Scientist: A phenylalanine on the loop of a two-helix, 65-residue minibinder reaches into a hydrophobic patch on our target, an ATP-cone domain-containing protein from Candidatus Methanofastidiosa.

The target is MTDVIKRDGRRERFDEEKLKASILAAAREAGVMSKRGVEDLIENVSATVIAFSRGKKEVETKTLKDMILTDLDRVEKRISEAWREFDRTKQ

The starting binder is SEEEAEDEALQRELDAVVDRLASMIPFGDDEDEGAEEIPSEELKRLWALFYDVLRRIRERRARAQ

Co-folded model of the target and the binder:
């Protein structure tokens, strides 16, 4: 069971479905939800992060986000750009 | 046409489930007062619905070819 350490130090249990929902939200913001294979992209990107997390008691949110964005930069940059823009507008 | 109406209805179903899923607080950020946290069991049901709607879209596309 892996915990996620937030930027403010709070702990949250790692939730695979929340991870996938975040990627999906970014894909919607990027306008790529009609793209063929978007569901496979979400599964593949999330699988990498899930596998990384399984060997650890805790992981930092920043580490997981950096991994996700790096993968998205390679496979569908429109999503990672939308995610970074979304993060900027939240504070 | 009936086919166009079916495609639009399926797209509306997809948009609705995506909007519900996208209401999650993005991974790694602090909570926002306006953000809604979805319980884990509802999240699992929403993902199942998402994949079901996608399956129906694929089946519709296969019939259109």
């Amino acid at each position: 069971m892996t915990d996620v350490i937030k930027r403010d130090g709070r702990r949250e249990r790692f939730d695979e479905e929340k991870l996938k929902a975040s990627i999906l939200a970014a894909a919607r913001e990027a306008g790529v939800m009609s793209k063929r294979g978007v569901e496979d992209l979400i599964e593949n990107v999330s699988a990498t992060v899930i596998a990384f997390s399984r060997g650890k008691k805790e992981v930092e949110t920043k580490t997981l986000k950096d991994m996700i964005l790096t993968d998205l930069d390679r496979v569908e940059k429109r999503i990672s750009e939308a995610w970074r823009e979304f993060d900027r507008t939240k504070q | 046409s009936e086919e166009e109406a079916e495609d639009e209805a399926l797209q509306r179903e997809l948009d609705a489930v995506v909007d519900r899923l996208a209401s999650m607080i993005p991974f790694g950020d602090d909570e926002d007062e306006g953000a809604e946290e979805i319980p884990s069991e509802e999240l699992k049901r929403l993902w199942a619905l998402f994949y079901d709607v996608l399956r129906r879209i694929r089946e519709r596309r296969a019939r259109a070819q």

Colleague: Every structure and binding effect we discuss is computed, not measured. Mutations are always in the binder, and the residues they contact are the target's.

Scientist: D19 forms a salt bridge with R28, and F50 rests against L24 and M33. How does a candidate with D19Y and F50M stack up against the starting baseline?

Colleague: Behind it in predicted binding, with no reliable placement on the target. Losing the charge pair or the aromatic ring could be responsible.

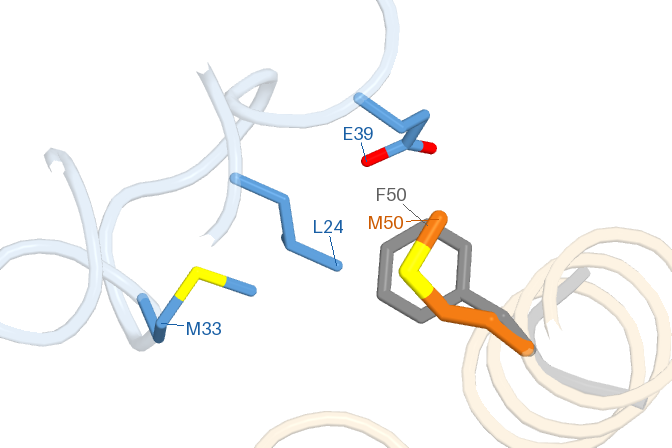
Binder F50M beside target L24, M33 and E39, with the old side chain gray, the new one orange and target residues blue. Only one of the repeated predictions is pictured each time, with dashes for its possible hydrogen bonds; the text counts only contacts that most of the models share.

Scientist: L54, on the second helix, lies against E39. Would swapping the baseline for the L54M candidate improve our hit?

Colleague: Yes, a predicted improvement, so L54M joins the baseline. Methionine still touches E39, while binder M24 loses target A21. A flexible, unbranched chain may fit better, though the contacts don't explain the gain.

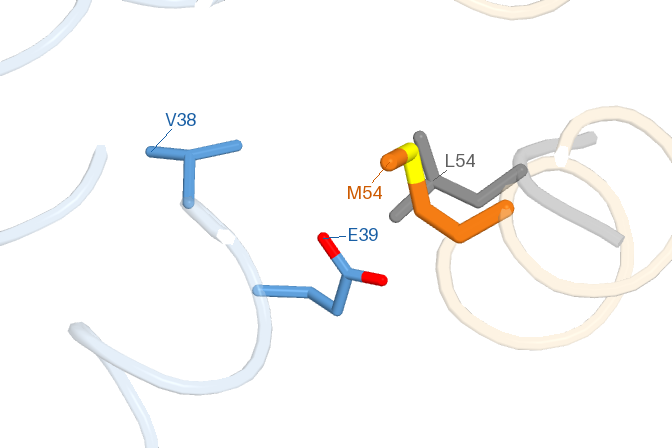
Binder L54M beside target V38 and E39.

Scientist: Loop residue F27 touches L19, S22, L64 and W83, and L43 on the second helix meets E17. Is binding preserved with F27N and L43Y?

Colleague: No, it's predicted to drop. Y43 keeps E17, but N27 touches only F86, and the backbone hydrogen bond to S22 is gone. A small polar amide probably suits the hydrophobic patch poorly, though either mutation could contribute.

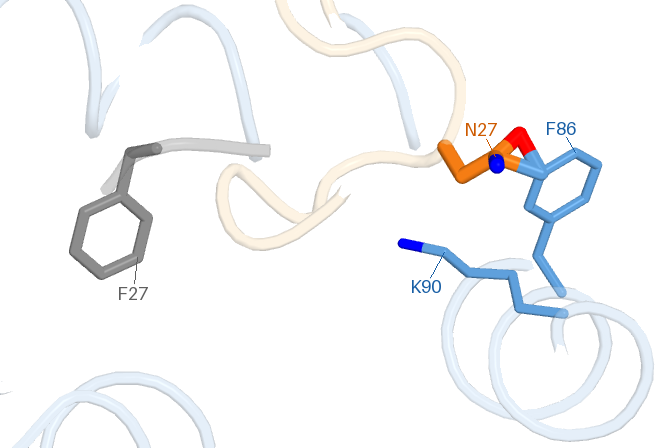
Binder F27N near target F86 and K90, with the old binder laid onto the new pose.

Scientist: M54 leans on the acidic E39. Is the M54R candidate a stronger binder?

Colleague: No, it's modelled as weaker. Arginine makes a salt bridge with E39 and a hydrogen bond to the M33 backbone, but these may not repay the cost of restraining it and stripping away its water.

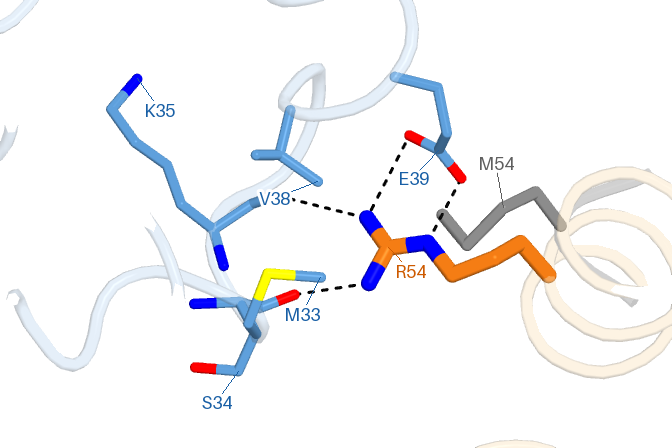
Binder M54R among target M33, S34, V38 and E39.

Scientist: Back to L43, against E17. If L43Y went in alone, would the complex be more or less stable?

Colleague: Less stable, by prediction. Tyrosine still meets E17, so its bulk may simply fit less well. This also means F27N can't take all the blame for the earlier pair.

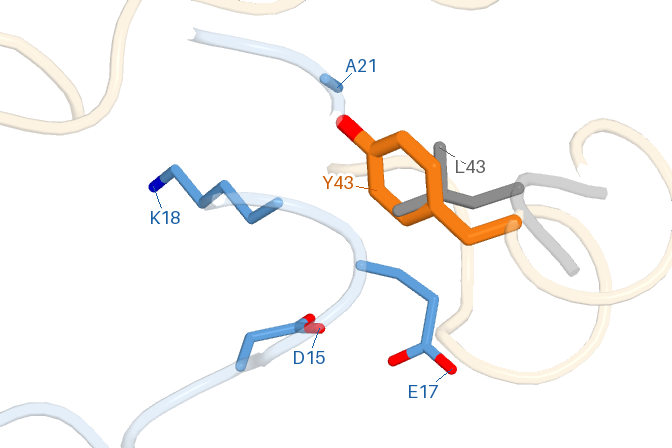
Binder L43Y beside target D15, E17, K18 and A21.

Scientist: D32 in the loop has no steady partner, while Y51 on the second helix touches E39 and hydrogen-bonds to E43. Would D32G with Y51H hurt how the binder sticks?

Colleague: No, the prediction shows no real effect, and the baseline stays. G32 remains unengaged, and H51 hydrogen-bonds to E39, perhaps trading one bond for a comparable one.

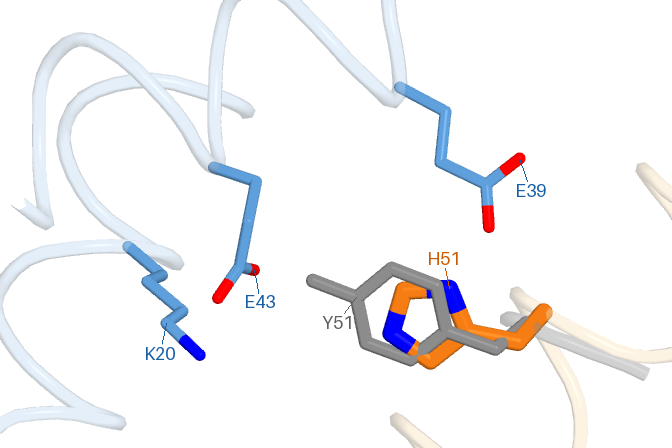
Binder Y51H beside target K20, E39 and E43.

Scientist: F50, on the second helix, sits against L24, M33 and E39. How does F50W compare with the baseline?

Colleague: It falls behind in computed binding. Tryptophan keeps L24 and E39 but loses M33, and binder V18 loses target L24. The larger ring probably doesn't seat as neatly.

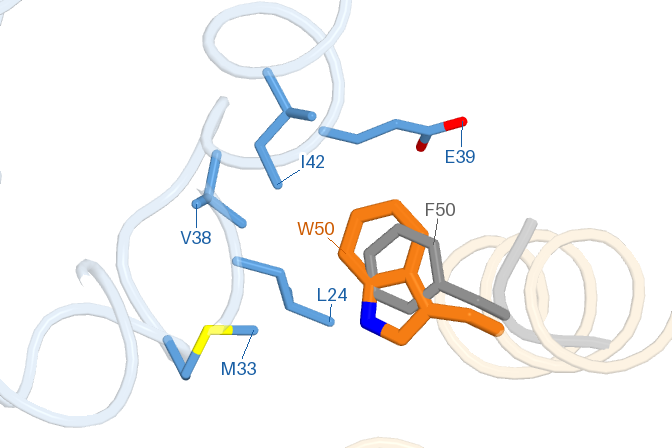
Binder F50W among target L24, M33, E39 and I42.

Scientist: G28 in the loop just brushes K6, and M54 contacts E39. Would moving to G28R with M54T improve our hit?

Colleague: No, a predicted setback. The new arginine lies against F86 and K90, putting two positive charges close together, while T54 still reaches E39. Repulsion, lost glycine flexibility or threonine's poor fit in helices could each matter.

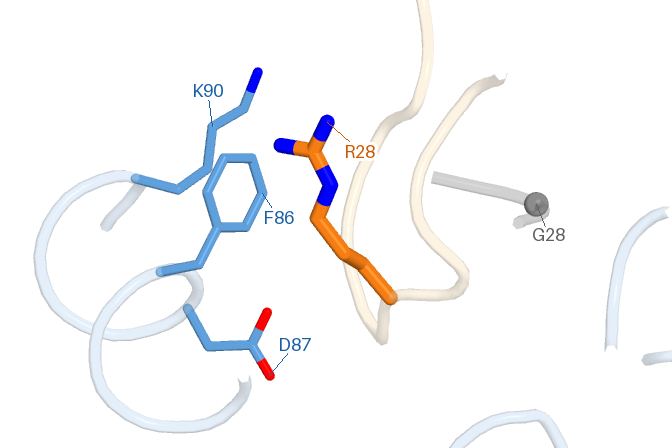
Binder G28R near target F86, D87 and K90, with the old binder laid onto the new pose.

Scientist: M24, early in the loop, rests on K18. Is binding preserved in the M24A candidate?

Colleague: Preserved and improved, the prediction says, so M24A is carried forward. Alanine only grazes A21, but binder D29, D30 and S40 gain contacts with target K90, K6 and D15, respectively. A smaller side chain may let the loop settle better.

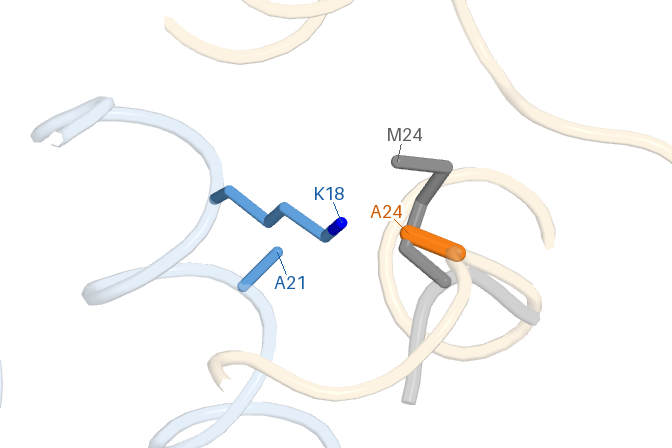
Binder M24A beside target K18 and A21.

Scientist: A22, on the first helix, nestles against A25 and R28. Does A22F make a stronger binder?

Colleague: No, a far weaker one in the model, with no dependable bound arrangement. The helices probably approach too closely here to admit a ring.

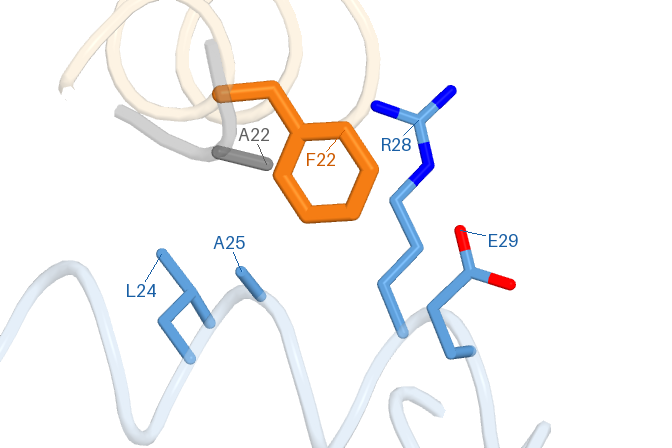
Binder A22F beside target L24, A25, R28 and E29.

Scientist: A24 grazes A21, and loop residue D30 pairs with K6 and R10 near the like-charged E12. With A24I and D30F, would the complex be more or less stable?

Colleague: Less stable, as computed, and the pose shifts. I24 has no steady contact, while F30 lands on L19, S22, T61 and L64. Binder F27 leaves target V4 and F14 for A26, A82 and W83, suggesting that the two rings compete for one patch.

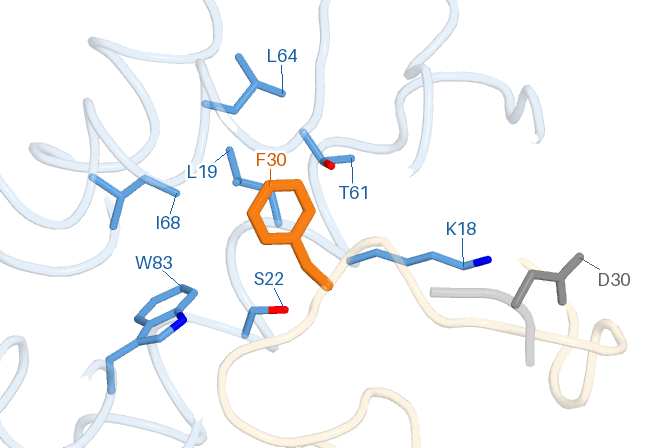
Binder D30F among target L19, S22, T61 and L64, with the old binder laid onto the new pose.

Scientist: Loop residue D29 forms a salt bridge with K90, and Y51 hydrogen-bonds to K20 and E43. Would D29S with Y51K hurt binding?

Colleague: No, it's expected to help, and both enter the baseline. S29 makes a backbone hydrogen bond to K6, while K51 lies along E39 and forms a salt bridge with E43. Binder W47 gains target E43, and binder D30 moves its salt bridging to target R7. Lysine plausibly suits this acidic surface, but neither mutation is isolated.

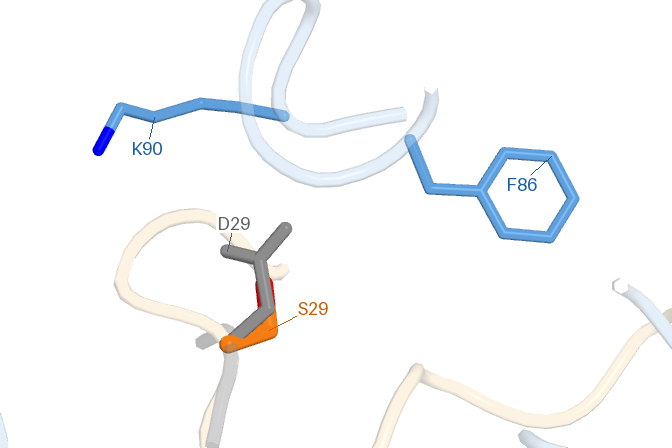
Binder D29S near target F86 and K90.

Scientist: R58, late in the second helix, pairs with E39. How does R58P stack up against the baseline?

Colleague: Behind it in predicted binding. Proline makes no lasting contact, so the salt bridge goes, and it probably disturbs the helix too.

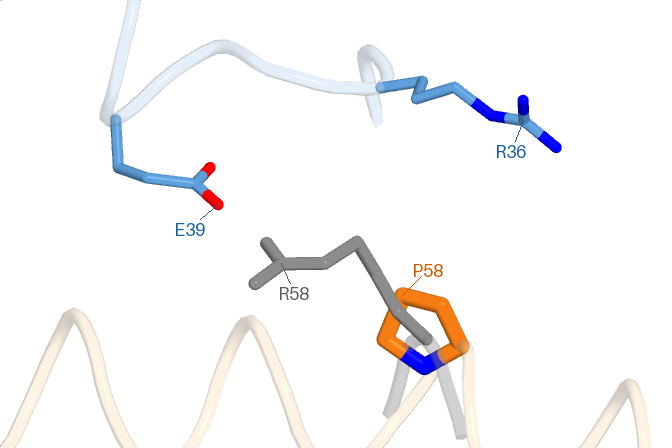
Binder R58P near target R36 and E39.

Scientist: I25 in the loop touches K18. Would switching to I25Y improve our hit?

Colleague: No, the model makes it a setback. Tyrosine keeps K18 and adds A21, but binder F27 loses target V4, F14 and its hydrogen bond to S22, picking up W83. The added bulk seems to unseat that neighbor.

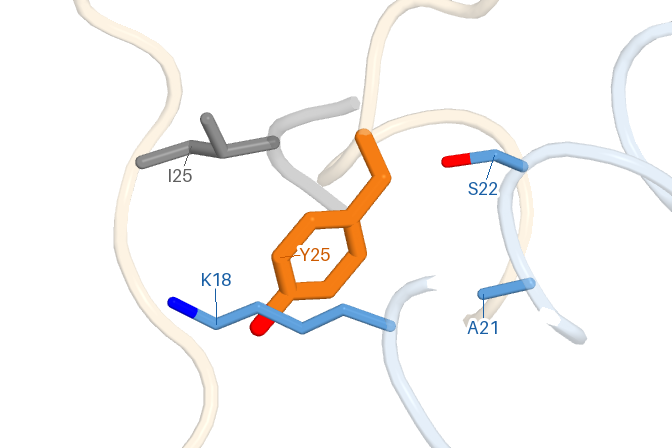
Binder I25Y beside target K18, A21 and S22.

Scientist: L43 contacts E17 and K18, and its neighbor K44 also meets E17. Is binding preserved with L43W and K44Y?

Colleague: No, predicted binding is greatly reduced. Both rings touch E17, and W43 reaches K20, but binder W47 loses target L24 and binder F27 loses target V4. Two large aromatics may wedge the helix out of position.

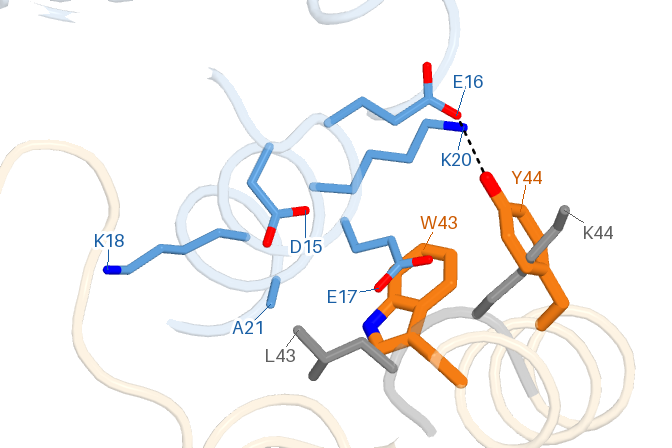
Binder L43W and K44Y beside target D15, E17, K18 and K20.

Scientist: F27 sits among V4, F14, L19 and L64, and F50 covers L24, M33 and E39. Is a candidate with F27D and F50N a stronger binder?

Colleague: No, it's predicted to be far weaker, and its position on the target is uncertain. Making both residues polar presumably removes two hydrophobic anchors at once.

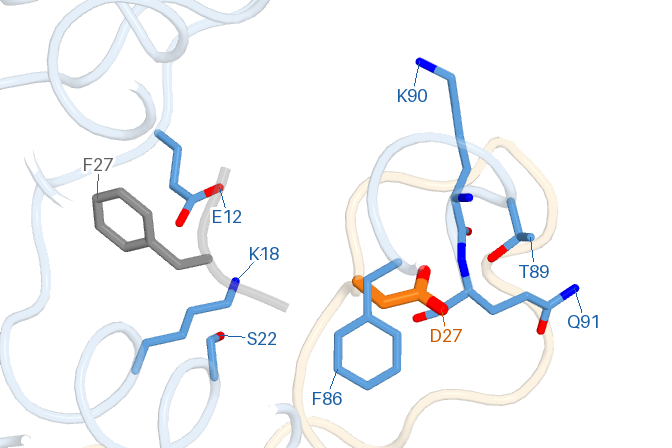
Binder F27D near target K18, S22, F86 and K90, with the candidate laid onto the earlier design's pose.

Scientist: S29 bonds through its backbone to K6. W47, on the second helix, spans K20, L24 and I42 and hydrogen-bonds to E43. Would S29D with W47L make the complex more or less stable?

Colleague: Much less stable, by prediction. D29 touches T61 and hydrogen-bonds to the R7 backbone, while L47 reaches only E17 and K20. Leucine lacks tryptophan's broad face and side-chain donor, a likely cost, though S29D may contribute.

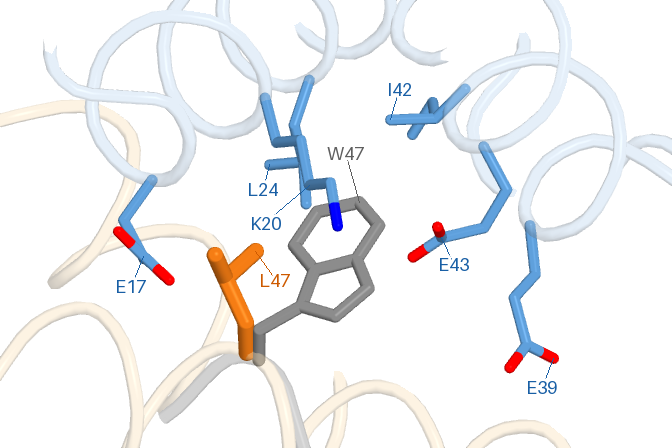
Binder W47L among target E17, K20, L24, I42 and E43.

Scientist: F50 still meets L24, M33 and E39. Would F50I hurt how the binder sticks?

Colleague: Yes, it's predicted to hurt. Isoleucine only skims L24. Since tryptophan also falls short, this spot seems to need phenylalanine's size and shape, beyond mere hydrophobicity.

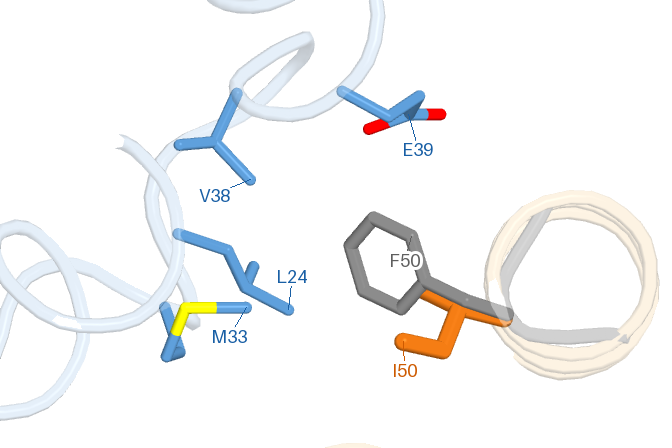
Binder F50I beside target L24, M33, V38 and E39.

Scientist: F27 contacts V4, F14, L19 and L64, while R61 near the binder's end hardly reaches S34. How does F27L with R61W compare with the baseline?

Colleague: It trails in modelled binding. L27 keeps most partners and the S22 hydrogen bond, but exchanges L64 for K18, and W61 still only brushes S34. Leucine may fill the patch less fully, though the two effects aren't separated.

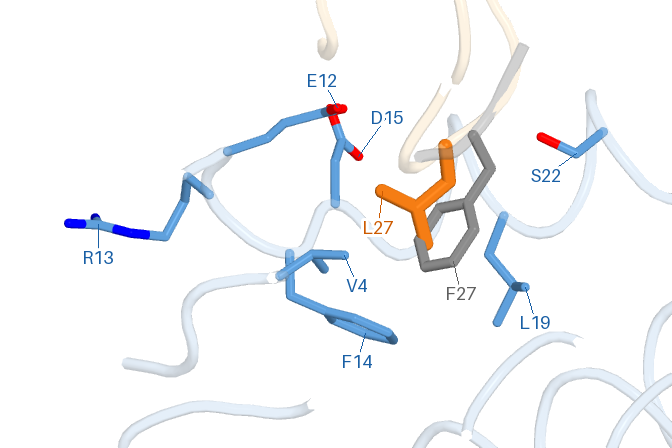
Binder F27L among target V4, F14, L19 and S22.

Scientist: Which design comes out best overall?

Colleague: The one carrying M24A, D29S, Y51K and L54M. It's predicted to bind far better than the start, with a confidently modelled interface.

Its sequence is SEEEAEDEALQRELDAVVDRLASAIPFGSDEDEGAEEIPSEELKRLWALFKDVMRRIRERRARAQ

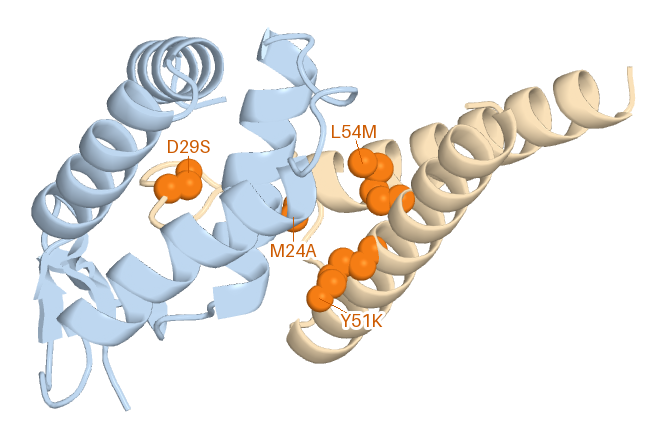
The whole final complex, with the target pale blue, the binder pale orange and side chains that differ from the start as orange spheres.

Scientist: So what does this target want from a binder?

Colleague: The predictions favor three aromatic anchors: F27 in the target's V4, F14, L19 and L64 patch, W47 across target K20, L24, I42 and E43, and F50 against target L24 and M33. Facing the target's acidic E39 and E43, they favor positive K51 and R58, with neutral, flexible M54 between them. Binder positions 22 and 24 do best small, and the best design also has serine at 29 and keeps D19 paired with target R28.

They disfavor aromatic bulk at binder positions 22, 25 and 43, proline at 58, and candidates that replace an anchor or add a rival ring to the loop. An extra contact seems worth little when it pulls an anchor out of place.